# Designing a minibinder against a bacterial Amphi-Trp domain

The target is a bacterial Amphi-Trp domain-containing protein, of which this sequence may be a single domain.

Target sequence: MDREIVKRIVDEAREDESNLVVWDKRDTFTVEPKAEVSVEDEYLRVKMEDGKATVYVEYDAIYKLVVEKDRSSRPGTRAGFGATRG

The starting binder, 88 residues long: SLFNQPIPSIAELIRALKRDYGGKYVSVVIKQISDNLLHVKLWVRDPDDDGDGDGARYSLILLEAERNPKTGLWRVDPNSEQYYPYPQ

Folding the sequences together gives this model.
């Protein structure tokens, strides 16, 4: 995958606080909003939130990227409980 | 060789893989599953990949590398290599 395309999709997912699903040829993994992500020169670096795994994916290994929009209501769409004042 | 070389970083590991596998190197995914253990998933071209028909023929090579905690250097385990011919 082209690095500039990867960077744009990663930035979009991070800004939206959405999950990013990374597909290689056999496996997928999910980049959660709190994971540490860096778009390096040679690879995408992902340090998982639990701190147990860091994944280094060359851009040519990326088959597909999926931004998981809103698995439920967005946080700002809570029913009005009258807590909107300040 | 790849197996006898102490490797100081992930970037140097990728460079070593590219050099050792040469023109058949395609791409790699490296997962650091602990401070001192990497799982390496390497795709390589088959010699018969002429691009005819419906796709490139890639074989999968799995490797492990261990970090010496005293030196911080990685070394690929020569007994870890698993080779899977291009998928069916």
């Amino acid at each position: 995958m082209d690095r500039e395309i990867v960077k744009r999709i990663v930035d979009e997912a991070r800004e939206d606080e959405s999950n990013l699903v990374v597909w290689d040829k056999r496996d997928t993994f999910t980049v959660e909003p709190k994971a540490e992500v860096s778009v390096e020169d040679e690879y995408l670096r992902v340090k998982m939130e639990d701190g147990k795994a860091t994944v280094y994916v060359e851009y040519d290994a990326i088959y597909k990227l999926v931004v998981e929009k809103d698995r439920s209501s967005r946080p700002g769409t809570r029913a009005g409980f009258g807590a909107t004042r300040g | 060789s790849l197996f006898n070389q102490p490797i100081p970083s992930i970037a140097e590991l990728i460079r070593a893989l590219k050099r050792d596998y040469g023109g058949k190197y395609v791409s790699v995914v490296i997962k650091q599953i602990s401070d001192n253990l990497l799982h390496v998933k390497l795709w390589v071209r088959d010699p018969d990949d002429d691009g005819d028909g419906d796709g490139a023929r890639y074989s999968l090579i799995l490797l492990e590398a261990e970090r010496n905690p005293k030196t911080g250097l990685w070394r690929v385990d020569p007994n870890s290599e698993q080779y899977y011919p291009y998928p069916q």

The site centers on the target strand from T54 to V57. Around it lie the loop residues D24 to D27, E42, Y43, K52, A53 and E58, and the helical residues D60 and A61. The binder pairs its first strand with the target's, backbone to backbone, while its first helix and neighboring strands meet the surrounding side chains.

Every structure and every effect on binding here is a computed prediction, and none has been measured. Each candidate is built from the working design, the best so far, and compared with it.

## The binder's sheet and loops

Does V29L+I30N compromise recognition of the target?

Yes, predicted recognition is severely compromised. Both positions lie in the binder's first strand. V29 rests against target D24 and V57, and the longer leucine also reaches target F29 and V55. N30, like I30, packs and forms backbone hydrogen bonds with target Y56. Trading strand-favoring, β-branched residues for these two may weaken the pairing, but their effects cannot be separated.

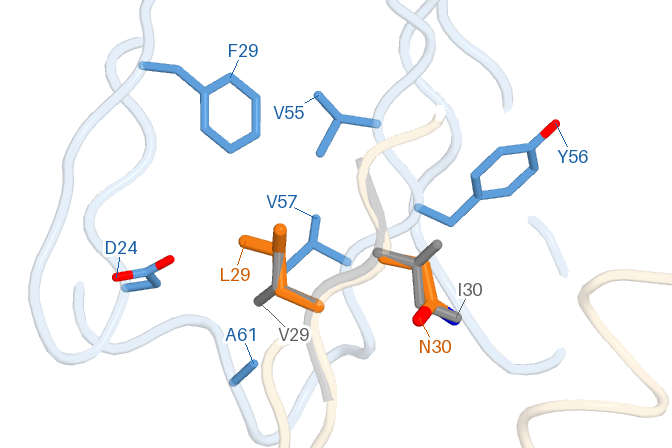
V29L+I30N near target D24, F29, V55, Y56 and V57, with old side chains gray, new ones orange and target residues blue. These views use one predicted model apiece and draw its polar contacts as dashes; the text counts only contacts that most of the models share.

Following L60S, how does the binder compare with the working design?

It is predicted to bind comparably. In the binder's third strand, L60 only grazes target R26, so little seems to be sacrificed when serine loses touch. Binder W43 gains a hydrogen bond to target D24 as binder K41 loses its salt bridge there. The starting sequence remains the working design.

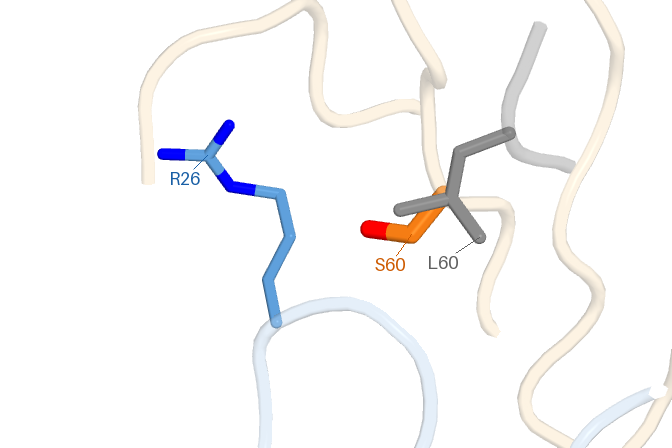
L60S beside target R26.

What is P6R+P87Y likely to do to binding?

Likely enhance it, and this candidate becomes the working design. Both positions are in binder loops. Residue 6 has no lasting target contact before or after, and tyrosine gives up the faint contact of P87 with target R26. The contacts do not explain the gain. Removing prolines might let the backbone settle differently, but neither substitution can be credited from this comparison.

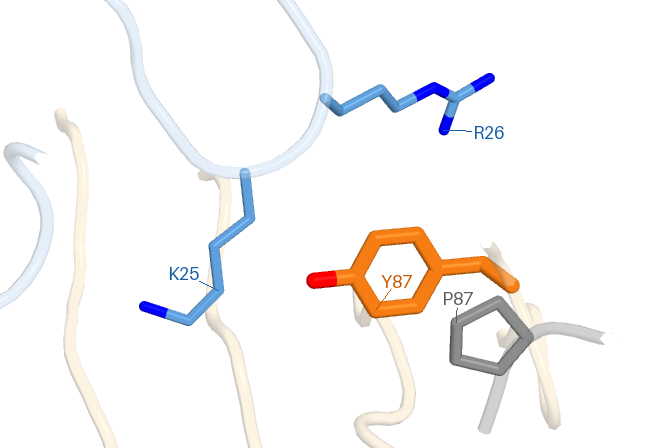
P87Y near target K25 and R26.

What consequence does K31L+Q32Y have for binding?

Predicted binding becomes much weaker. In the first strand, K31 lies against target A53 and V55, whereas leucine merely brushes target T54 and V55. Y32 preserves the backbone bond to target T54, but replaces glutamine's hydrogen bond to target Y56 with packing against T54 and Y56. Looser packing at 31, the lost bond at 32, or both could be responsible.

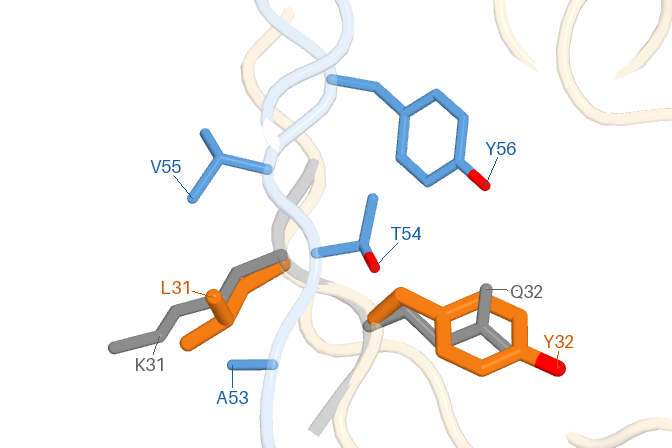
K31L+Q32Y alongside target A53, T54, V55 and Y56.

If the binder carried Y87A, would its binding get stronger?

No, it is predicted to weaken instead. Y87 has no persistent target contact, and alanine only skims target R26. Elsewhere, binder L60, which in this working design does pack against target R26, loses that contact. The tyrosine may therefore help indirectly, by supporting nearby parts of the binder.

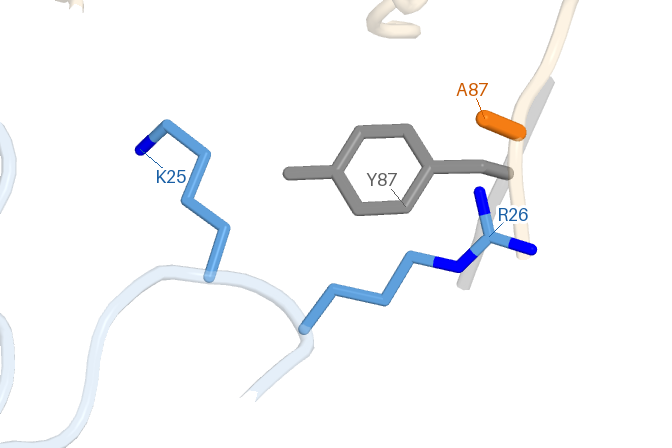
Y87A near target K25 and R26.

Does L60V help or hurt?

It is predicted to hurt. The shorter valine no longer reaches target R26 from the third strand, and binder W43 loses its packing there too. Leucine probably suits the hydrocarbon stretch of the arginine. Serine was tolerated, but in the starting design, where L60 had little contact to lose.

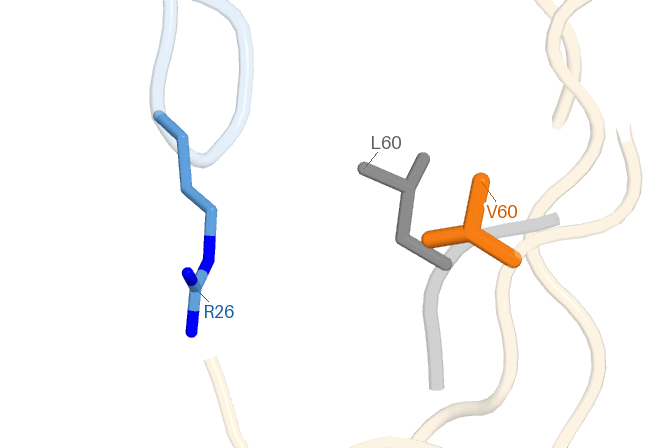
L60V beside target R26.

Does L60K compromise recognition of the target?

Yes, modelled recognition is compromised. Lysine gives up the packing against target R26, and its positive charge may be unwelcome near arginine. The changes spread: binder Y25 and S27 lose packing with target E58 and D60, respectively, and binder V28 loses its backbone pairing with E58. New contacts from binder I14 to target E58 and binder V29 to target D24 apparently do not compensate.

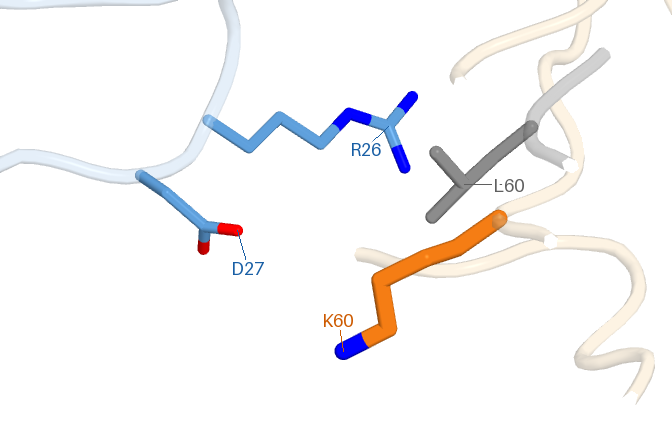
L60K near target R26 and D27.

Following R6E+Y87P, how does the binder compare with the working design?

It is expected to bind worse. Neither loop position holds a target contact before or after, although binder Y58 loses its packing against target K25. The result fits an indirect role for Y87, but the charge reversal at 6 could also contribute.

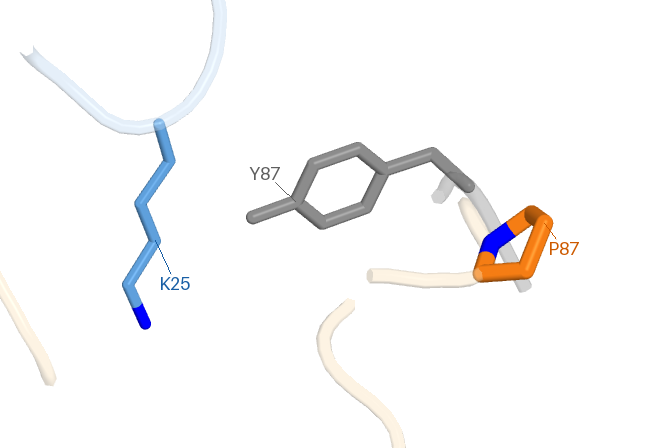
Y87P near target K25.

## The first helix and the strands beside it

What is I10K+Y87F likely to do to binding?

Likely diminish it sharply. In the first helix, lysine still packs against target Y56 as I10 does, but brings a charge to a hydrophobic contact. F87 lacks tyrosine's hydroxyl and likewise stays off the target. Binder K31, Y58 and L60 lose their packing with target V55, K25 and R26, respectively. Either substitution could drive this loosening.

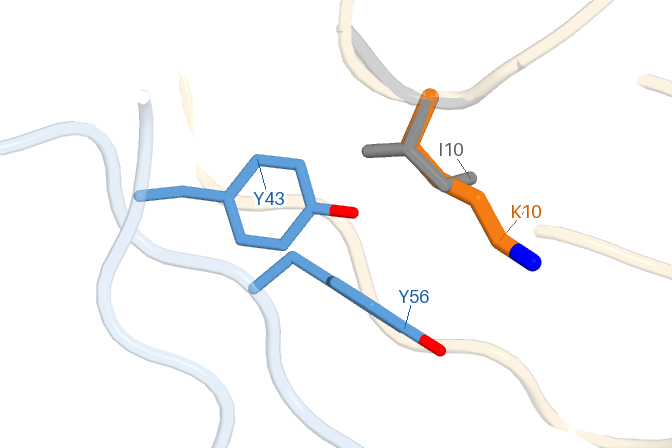
I10K near target Y43 and Y56, with the old binder overlaid on the new pose.

What consequence does R15N+S27W have for binding?

Essentially none; predicted binding is about the same, and the pair is not kept. N15 drops the helix's salt bridge to target E42. In the first strand, W27 retains serine's contacts with target D60 and A61 and extends to target K25. Binder Y58 loses its contact with that lysine, while binder V29 gains one with target D24. The substitutions may each be neutral, or they may cancel.

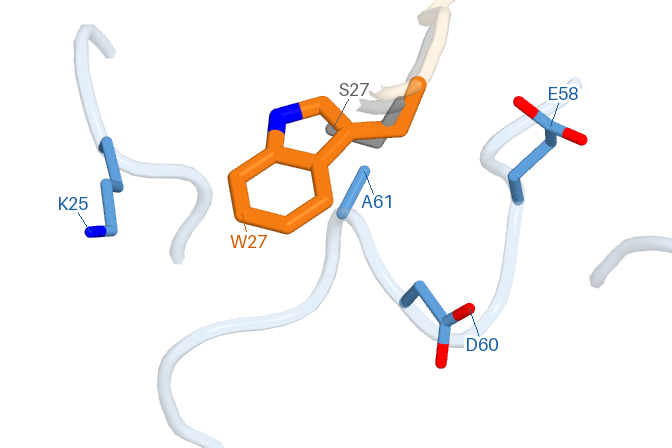
S27W among target K25, E58, D60 and A61.

If the binder carried K41V, would its binding get stronger?

No, predicted binding would stay about the same, so K41 stays. From the second strand, lysine forms salt bridges with target D24 and D27, whereas valine only brushes target R26. These charge pairs seem to add little overall, perhaps because water competes for them or because valine's preference for strands offsets the loss.

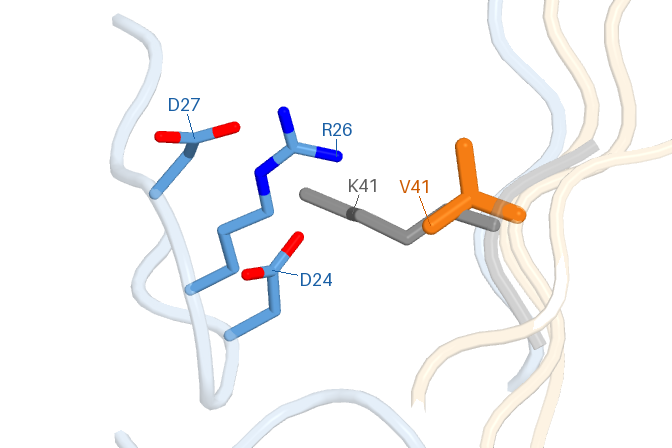
K41V near target D24, R26 and D27.

Does V28R help or hurt?

It is predicted to hurt badly. In the first strand, V28 packs against target E58 and hydrogen-bonds to it through the backbone. With arginine, no reliable bound arrangement emerges, so the new contacts cannot be read. Although arginine complements glutamate in charge, a long, flexible side chain may be unable to support this end of the strand pairing.

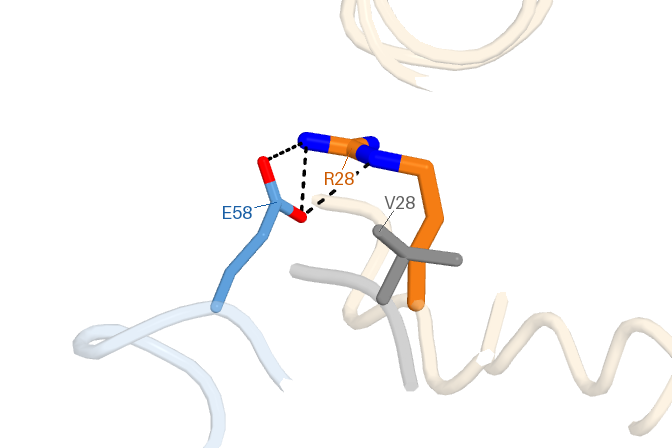
V28R beside target E58.

Does K31V compromise recognition of the target?

No, predicted recognition improves, and K31V joins P6R+P87Y in the working design. Lysine contacts target A53 and V55, while valine keeps only V55. A compact, β-branched residue plausibly steadies the first strand and offers a good hydrophobic partner for the target's valine. Leucine's poor showing here came together with Q32Y, so it does not establish a size limit.

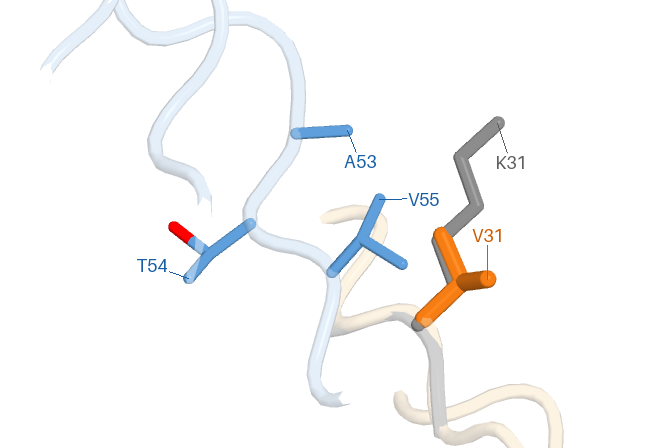
K31V alongside target A53, T54 and V55.

## The helix face and surrounding contacts

Following I14F, how does the binder compare with the working design?

It is predicted to bind worse. I14, in the first helix, packs against target Y43, and phenylalanine reaches target Y56, V57 and E58 as well. The binder shifts, however: its Y25 loses packing with target E58, its S27 leaves target D60 and A61, and its Y58 picks up target R26. The rigid ring seems to win local contacts at the expense of the overall fit.

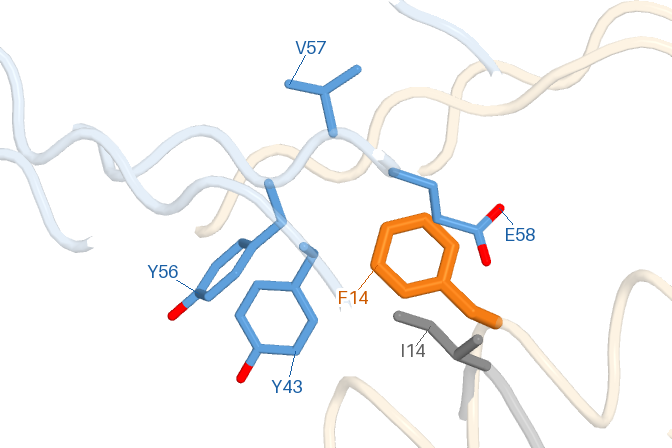
I14F among target Y43, Y56, V57 and E58.

What is L60H likely to do to binding?

Likely diminish it. Histidine only grazes target R26, where leucine packs against it from the third strand. As with valine and lysine, losing this nonpolar contact is a plausible cause once the design has formed it.

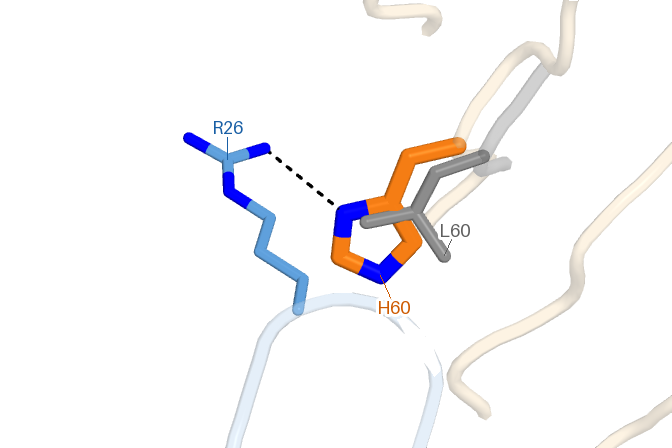
L60H beside target R26.

What consequence does R15D have for binding?

None to speak of; predicted binding is about the same, and R15 is retained. Aspartate abandons the helix's salt bridge to target E42 and forms no lasting contact in its place. Since even a charge reversal is tolerated, that bridge appears dispensable, in line with R15N+S27W.

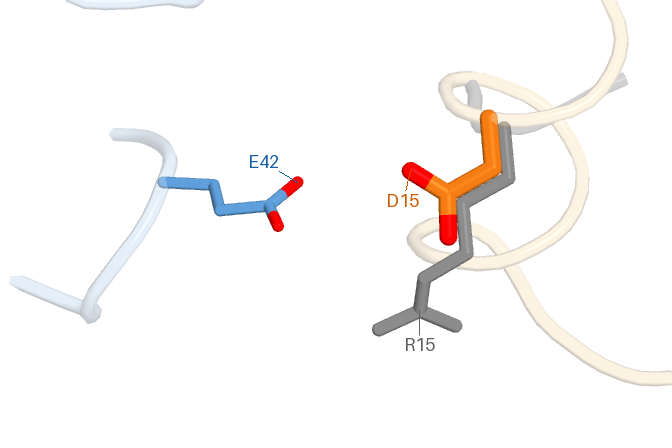
R15D near target E42.

If the binder carried I14R, would its binding get stronger?

No, it is expected to stay about the same, and I14 remains. Arginine exchanges the packing against target Y43 for packing and salt bridges with target E42 and E58, while binder K18 loses its own bridge to E58. Gains and losses appear to balance. Unlike phenylalanine, flexible arginine may be able to reach the nearby acids without displacing the binder.

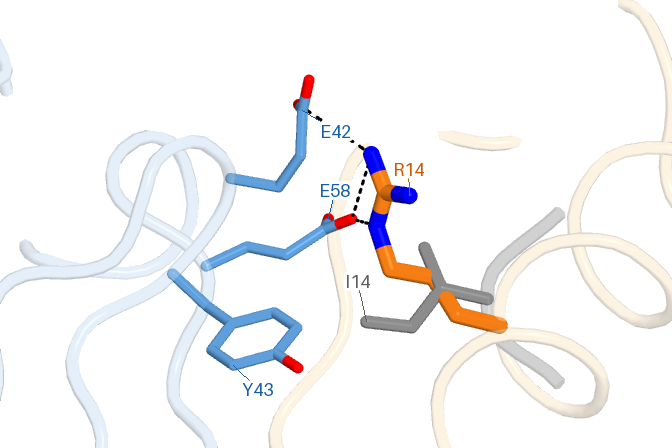
I14R among target E42, Y43 and E58.

Does V31K+G53D help or hurt?

It is predicted to hurt, so the working design stands. Lysine at 31 again contacts target A53 as well as V55. Binder position 53, in a loop, stays clear of the target as either glycine or aspartate. Undoing the favorable K31V could explain the decline, though a contribution from G53D cannot be excluded.

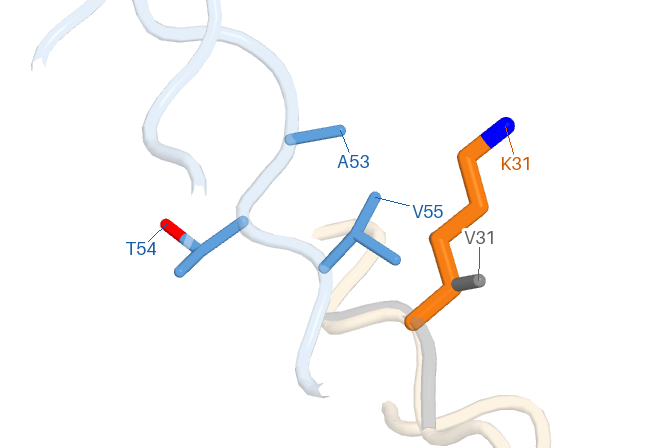
V31K alongside target A53, T54 and V55.

## What this target wants from a binder

The best design carries P6R+K31V+P87Y. It is predicted to bind far better than the start, with a confidently modelled interface.

Final sequence: SLFNQRIPSIAELIRALKRDYGGKYVSVVIVQISDNLLHVKLWVRDPDDDGDGDGARYSLILLEAERNPKTGLWRVDPNSEQYYPYYQ

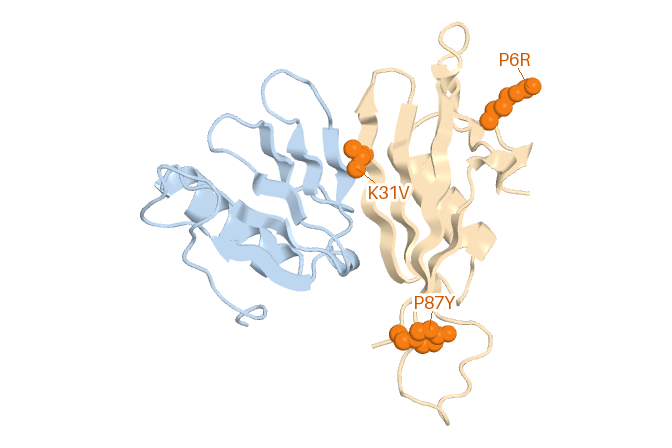
The whole final complex, with the target pale blue, the binder pale orange and side chains that differ from the start as orange spheres.

The predictions favor a well-formed edge strand, with binder V28, I30 and Q32 pairing backbones with target E58, Y56 and T54. They favor compact, β-branched hydrophobic residues along it, with the clearest evidence for V28 and for V31 against target V55. V29, I30 and Q32 look worth keeping, although they were only changed in pairs.

In the helix, the modelled fit places I10 against target Y56 and I14 against target Y43, with arginine an even trade at 14. On the other flank, binder W43, Y58 and L60 cover target K25 and R26, and binder Y86 hydrogen-bonds to the K25 backbone. The predictions favor leucine at 60 and tyrosine at 87, the latter apparently acting indirectly. The contribution of R6 is unresolved.

The salt bridges from binder R15 and K41 each appear optional. The predictions argue against arginine at 28, phenylalanine at 14, and valine, lysine or histidine at 60, and they warrant caution with lysine at 10. Extra contacts alone do not improve predicted binding; this target seems to reward side chains that support the strand pairing and leave the packing around it intact.